Scientist: The target is ADP-ribose pyrophosphatase: MGGPTIEAVETLYEGWGRYLGVTVRRPDGVRLKREVEDHGGAAGLLAYDPERRTALLVLQLRVAMLLAGGHRDTLEIVAGLIEEDETPEACIRREAMEEAGLAVREIEPVVVMQTMPGISTERIHLYLAAYTLADRSGPGGGVASEAEDITVVELSLRDLADMADRGDLPDAKTMLLLQTLRIRRPDLF

The starting minibinder is: MDFTASKEIEMEEEVAKLAIYLENKDGSSSYIIWMYFSRGIYPPSEEDLENLFDEVLALLEEDLTILEFIRKAVEKKYELKEELLAR

In silico complex, binder last:
Amino acid sequence: MGGPTIEAVETLYEGWGRYLGVTVRRPDGVRLKREVEDHGGAAGLLAYDPERRTALLVLQLRVAMLLAGGHRDTLEIVAGLIEEDETPEACIRREAMEEAGLAVREIEPVVVMQTMPGISTERIHLYLAAYTLADRSGPGGGVASEAEDITVVELSLRDLADMADRGDLPDAKTMLLLQTLRIRRPDLF
Amino acid sequence: MDFTASKEIEMEEEVAKLAIYLENKDGSSSYIIWMYFSRGIYPPSEEDLENLFDEVLALLEEDLTILEFIRKAVEKKYELKEELLAR
């Protein structure tokens, strides 16, 4: 008698992602039913300039946060969904070029973050990467679509840390990578 | 806000870009905001982007945090986009 097993998976709704009904059989024979959202995995990157002590971030529309009564746009690291047959590293290089116009050099893996393990299968592969302004070789702003209106900003690392301390940096992956950089490179703050 | 500001406008074939550069007068920090516009049916003119920069520059006279400034600047960007669609 091993651990719990997935006994059944039922698609309750399919749209941009899938909303699932999952039946889990426990070793004691009890059945649990849970609802699960599945849209695949993602990658994210905090790009920082160690000489100018800055980072590149984006503001973009987050309909879920707007619906929840928050700001129209959320200040976030570069991130995006991993496409079919794409590695997390290939994904984040593509997303950095698309969103921030940044040709990413060496990347440092940090963690595979479980975004919302209570409801979603999403895991986000998180990276740090140093940049210089010379690495900005593309225009940025998102994939050629007005519907993805992205504003790219370069902010001081000190200001980002102050935002985090005031509770003004509420996006989890952004907070995680900023605080990780503070721990690994306090000299930049 | 105690910053000086400058701009760069690039009118590329498919995309127009307004880059806004802010530098703290004591030299301690700098910030960059890149705003992008599709050059589809209702593209902005260079004058539209210059006017947008002037509107954003005016925000420096308000007592704003950098985050408040950026959010208000983005609001000005969306106001221009709405105006372009109405043309």

Colleague: All structures and binding effects here are computed rather than measured, reflecting how a structure prediction model judges the interface.

Scientist: The first step is L67Y, in the binder's second helix, where the leucine rests against target D168. What happens?

Colleague: Computed binding stays about level, so the parent sequence keeps leucine. The tyrosine reaches target M163 as well as D168, while binder Y78 loses contact with target D149. The larger side chain seems to fit without adding any net benefit.

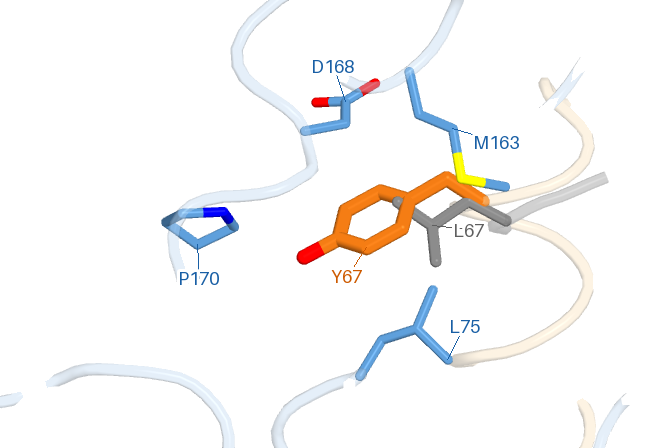
L67Y beside target L75, M163, D168 and P170, with the old side chain gray, the new one orange and target residues blue. These views use one predicted model apiece and draw its polar contacts as dashes; some don't hold up in repeat predictions, and the text doesn't count them.

Scientist: What about W34E, in the third strand? The tryptophan touches target L56, R136, V152, V153 and E154, and its backbone pairs with V152.

Colleague: Computed binding goes up, and W34E enters the parent sequence. Glutamate gives up several contacts but keeps the backbone pairing and forms a salt bridge with target R136. Binder K77 also gains one with target D149. A complementary charge probably suits the spot beside R136 better than a broad aromatic surface.

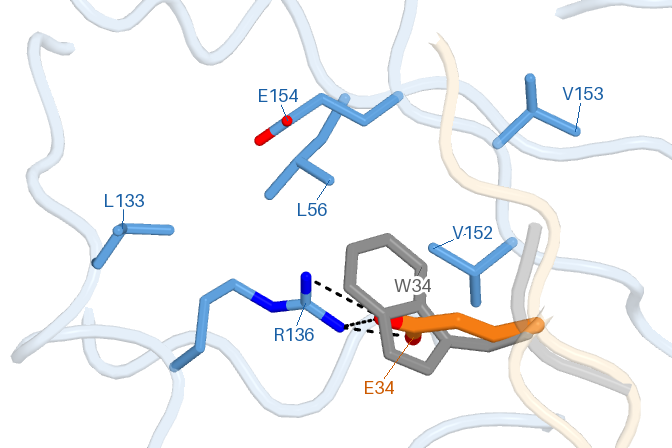
W34E with target L56, R136, V152, V153 and E154.

Scientist: On the same strand, Y36 lies against target P139, G140, G141 and V152, and hydrogen-bonds to the G140 backbone. How does Y36D fare?

Colleague: It sends computed binding sharply down, so tyrosine stays. Aspartate only grazes target P139 and G140. Glycines leave their backbone open for a flat ring to lie on, and a short, charged side chain probably cannot cover that surface.

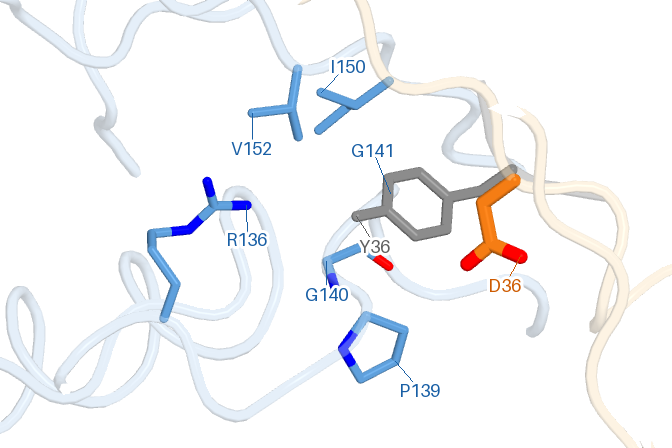
Y36D with target P139, G140, G141 and V152.

Scientist: The next step combines I32K and E75W. Binder I32, in the third strand, touches target E154 and pairs with its backbone. E75, in the second helix, only brushes target R72.

Colleague: Computed binding falls a long way, and neither mutation is kept. The variant cannot be placed reliably on the target, so there are no trustworthy new contacts to explain the loss. Either mutation, or both, could be responsible.

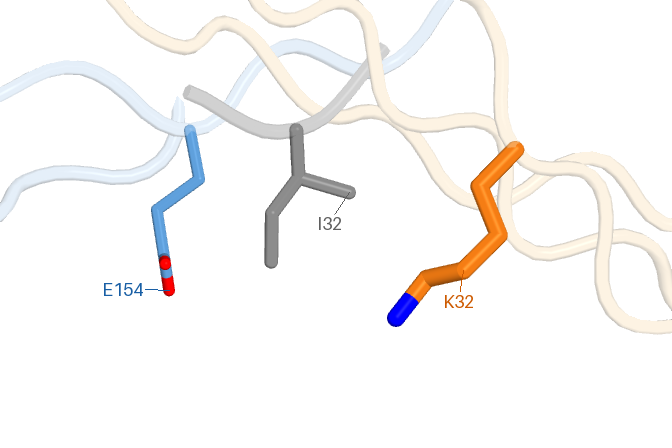
I32K near target E154, with the variant laid onto the earlier design's pose.

Scientist: Back at binder Y36, with its ring along the target's glycine-rich loop, what does Y36Q do?

Colleague: Computed binding goes down, and the parent sequence is unchanged. Glutamine still hydrogen-bonds to the target's G140 backbone and touches G141, but loses P139 and V152. Together with the aspartate result, this suggests that the ring's broad contact matters, and that a hydrogen bond cannot replace it.

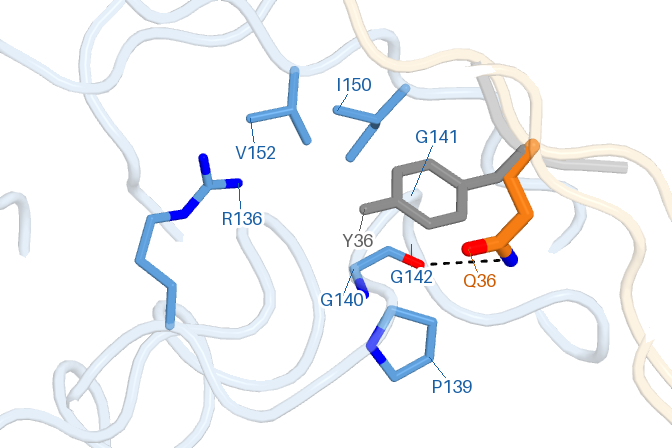
Y36Q with target P139, G140, G141, G142 and V152.

Scientist: In the second helix, K77 forms a salt bridge with target D149 and a hydrogen bond with T151. What comes of K77Y?

Colleague: A drop in computed binding, so lysine remains. Tyrosine makes neither interaction and only skims target T151. The site likely prefers a flexible, positively charged side chain that can reach both partners.

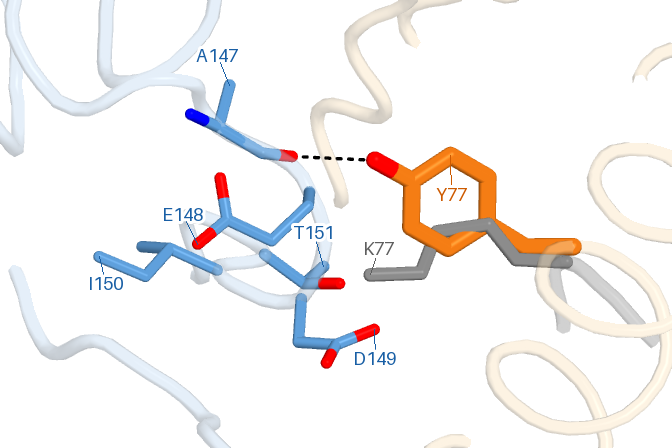
K77Y with target E148, D149, I150 and T151.

Scientist: Its neighbor Y78 sits against target R72 and D73 and hydrogen-bonds to D73. And if the mutation is Y78F?

Colleague: That lowers computed binding and is not carried forward. Phenylalanine touches target R72 and D149, and binder V74 picks up target L59, but the D73 interactions are gone. Since the mutation removes only a hydroxyl, its bond to that carboxylate is the likely missing piece.

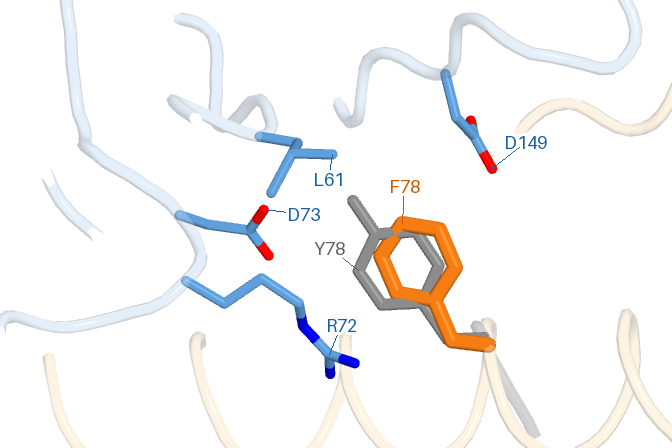
Y78F with target L61, R72, D73 and D149.

Scientist: Y31F makes the same swap in the third strand. That tyrosine contacts target L155 and D159, with a hydrogen bond to D159.

Colleague: Here computed binding rises, and Y31F joins the parent sequence. The ring stays against target L155, while binder S29 now hydrogen-bonds to D159. Binder L67 and V74 gain contacts with target L75 and L59, respectively, although Y36 loses its bond to target G140. Plausibly a nonpolar ring suits the leucine, and the serine can satisfy the aspartate instead.

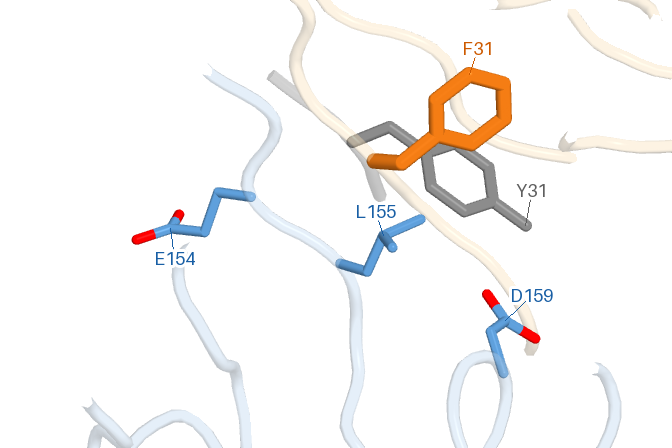
Y31F with target E154, L155 and D159.

Scientist: What about S30Y with E34W, both on that strand? S30 lightly touches target L155, S156 and D159, while E34 bridges to target R136 and pairs with V152.

Colleague: Computed binding goes down steeply, and both are discarded. Y30 contacts target T54 and pairs with the S156 backbone. W34 regains target L56 and E154 but cannot form the salt bridge. That loss probably contributes, given the earlier comparison at position 34, though the share due to S30Y is unknown.

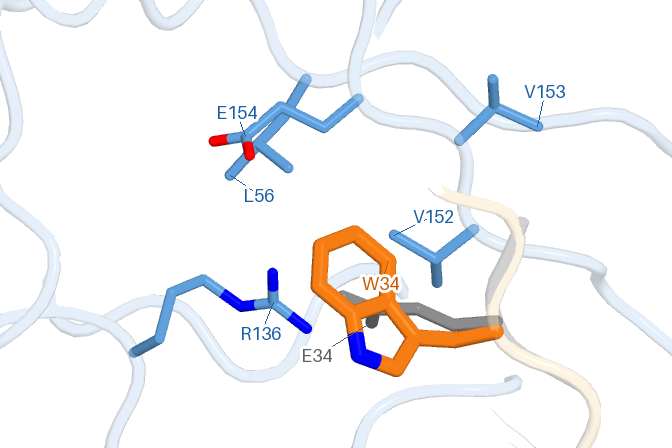
E34W with target L56, R136, V152, V153 and E154.

Scientist: Binder S29, in a loop, now hydrogen-bonds to target D159. How does S29K compare?

Colleague: Computed binding is lower, so serine stays. Lysine forms a salt bridge with target D159, and binder Y36 recovers its bond to target G140, so the contacts do not explain the decline. One possibility is that holding a long, flexible side chain in place costs more than the charge pair returns.

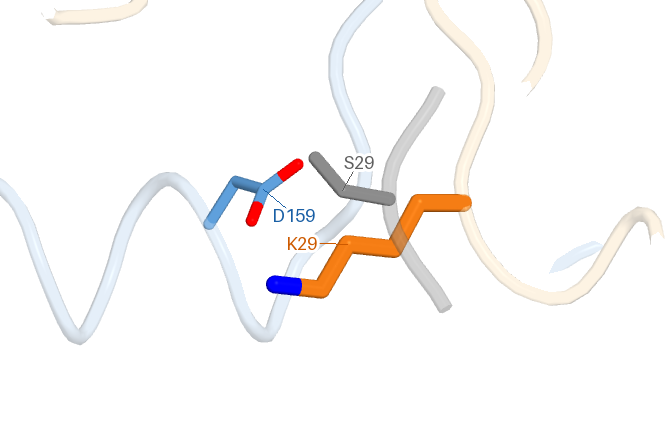
S29K with target D159.

Scientist: In the second helix, V74 nestles against target L59 and T151. What is the effect of V74T?

Colleague: Computed binding hardly moves, and the parent sequence retains valine. Threonine keeps the contact with target L59 and hydrogen-bonds to T151. Binder V15 also reaches target P139, and binder R71 gains target L59 and the D73 backbone. The new bonds may only repay the cost of taking polar groups out of water.

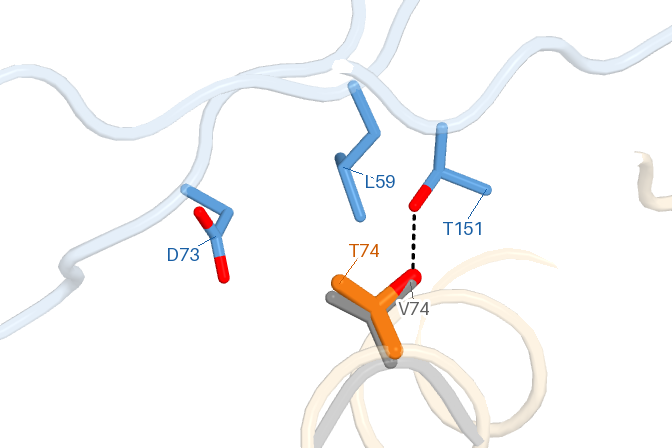
V74T with target L59, D73 and T151.

Scientist: Suppose that valine, still against target L59 and T151, undergoes V74A together with M35F. The methionine, in the third strand, scarcely reaches T151.

Colleague: The pair raises computed binding, and both mutations are carried forward. F35 settles against target T151, while A74 only brushes L59, D73 and T151. Binder V15 gains target P139, the S30 backbone bonds to target D159, and R71 bonds to the target's D73 backbone. Alanine may make room for the ring, but neither mutation can be credited alone.

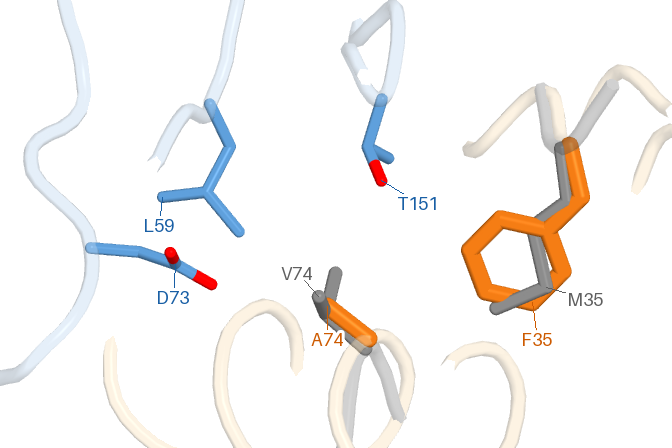
V74A and M35F with target L59, D73 and T151.

Scientist: Next come F31Y and R71M. Binder F31 leans on target L155. R71, in the second helix, touches and hydrogen-bonds to target H71, and also bonds to the D73 backbone.

Colleague: Computed binding goes down, leaving the parent sequence as it is. Y31 still touches target L155, and M71 meets target L59 and H71 without hydrogen bonds. Binder S30 also loses its backbone bonds to target S156 and D159. The restored hydroxyl is a suspect, given the earlier result at position 31, but losing arginine could matter too.

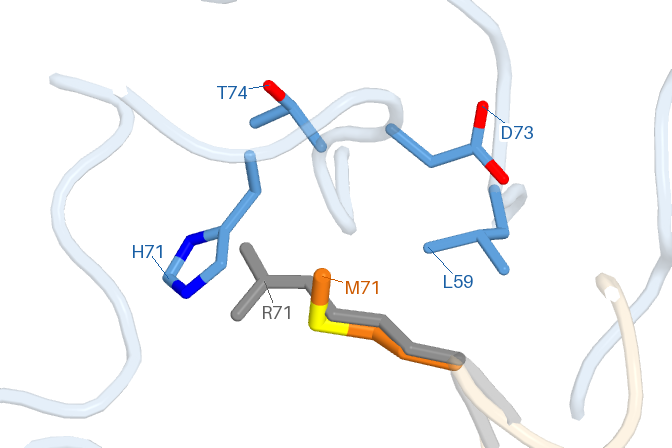
R71M with target L59, H71, D73 and T74.

Scientist: Farther along the third strand, S38 touches target V143 and hydrogen-bonds to E146. What does S38D bring?

Colleague: No real change in computed binding, so serine is retained. Aspartate contacts target A144 instead, as does binder I41. Binder E75 gains a salt bridge with target R72 but also approaches the like-charged D73. These gains and losses may roughly cancel.

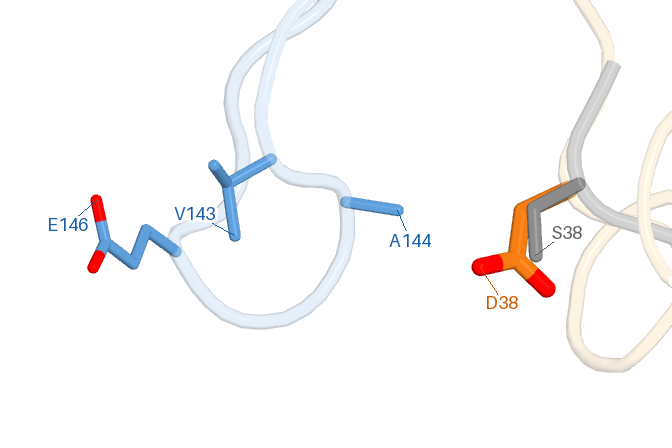
S38D with target V143, A144 and E146.

Scientist: And E34A? The glutamate has its salt bridge to target R136, plus contact and backbone pairing with V152.

Colleague: Computed binding drops heavily, and glutamate stays. Alanine preserves only the backbone pairing. Binder V15 also loses target P139, and S30 loses its bonds to target S156 and D159. With both alanine and tryptophan ranking below glutamate, the charge pair looks more important here than side-chain size.

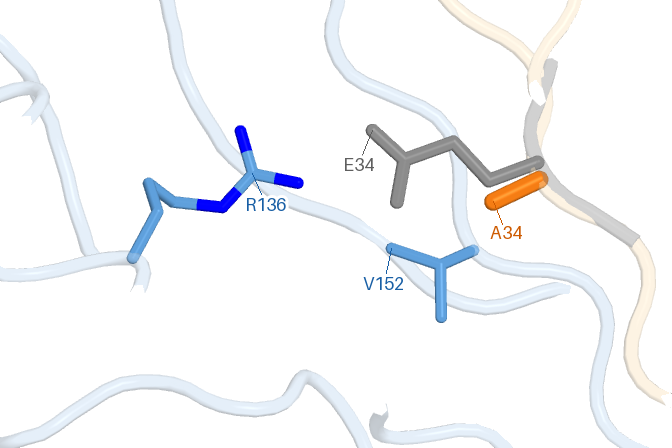
E34A with target R136 and V152.

Scientist: What about I32M with R71K? Binder I32 touches and pairs with target E154, while R71 bonds to target H71 and the D73 backbone.

Colleague: Computed binding holds about steady, and neither is adopted. Methionine keeps both interactions with target E154. Lysine touches target H71 without the arginine's hydrogen bonds, and binder S30 again loses its backbone bonds. Those bonds therefore seem dispensable here, although one mutation could be offsetting the other.

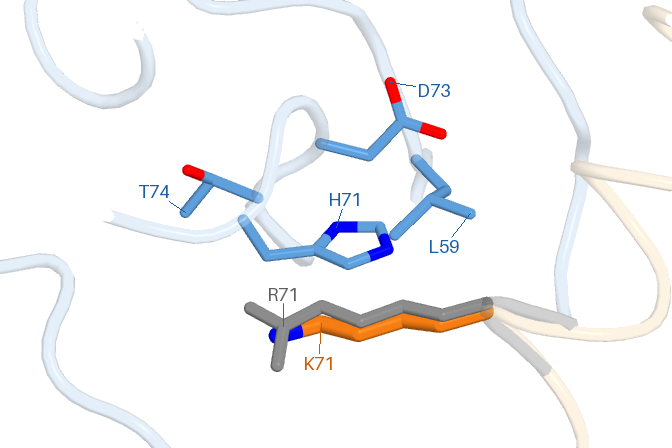
R71K with target L59, H71, D73 and T74.

Scientist: Which design ranks best overall?

Colleague: The one carrying Y31F, W34E, M35F and V74A. Its computed binding is far above the start's, and its interface is confidently predicted. Its sequence is: MDFTASKEIEMEEEVAKLAIYLENKDGSSSFIIEFYFSRGIYPPSEEDLENLFDEVLALLEEDLTILEFIRKAAEKKYELKEELLAR

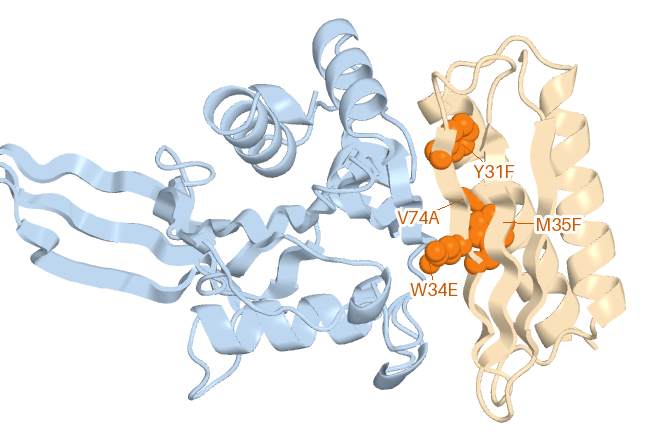
The whole final complex, with the target pale blue, the binder pale orange and the side chains that differ from the start as orange spheres.

Scientist: So what does this target want from a binder?

Colleague: The predictions favor a strand whose positions 30, 32 and 34 pair with the backbone of target S156, E154 and V152. Along it, they prefer phenylalanine at 31 against target L155, glutamate at 34 facing target R136, and tyrosine at 36 across the target's glycine-rich loop. Nearby, serine at 29 suits target D159.

On the helix, they favor lysine at 77 for target D149 and T151, and tyrosine at 78 with its hydroxyl on target D73. Phenylalanine at 35 and alanine at 74 are favored as a pair near target T151.

The predictions argue against alanine or tryptophan at 34, smaller polar residues at 36, lysine at 29, tyrosine at 77 and phenylalanine at 78. They also disfavor I32K with E75W, and F31Y with R71M. Positions 38 and 67 appear more forgiving, at least for the substitutions seen here.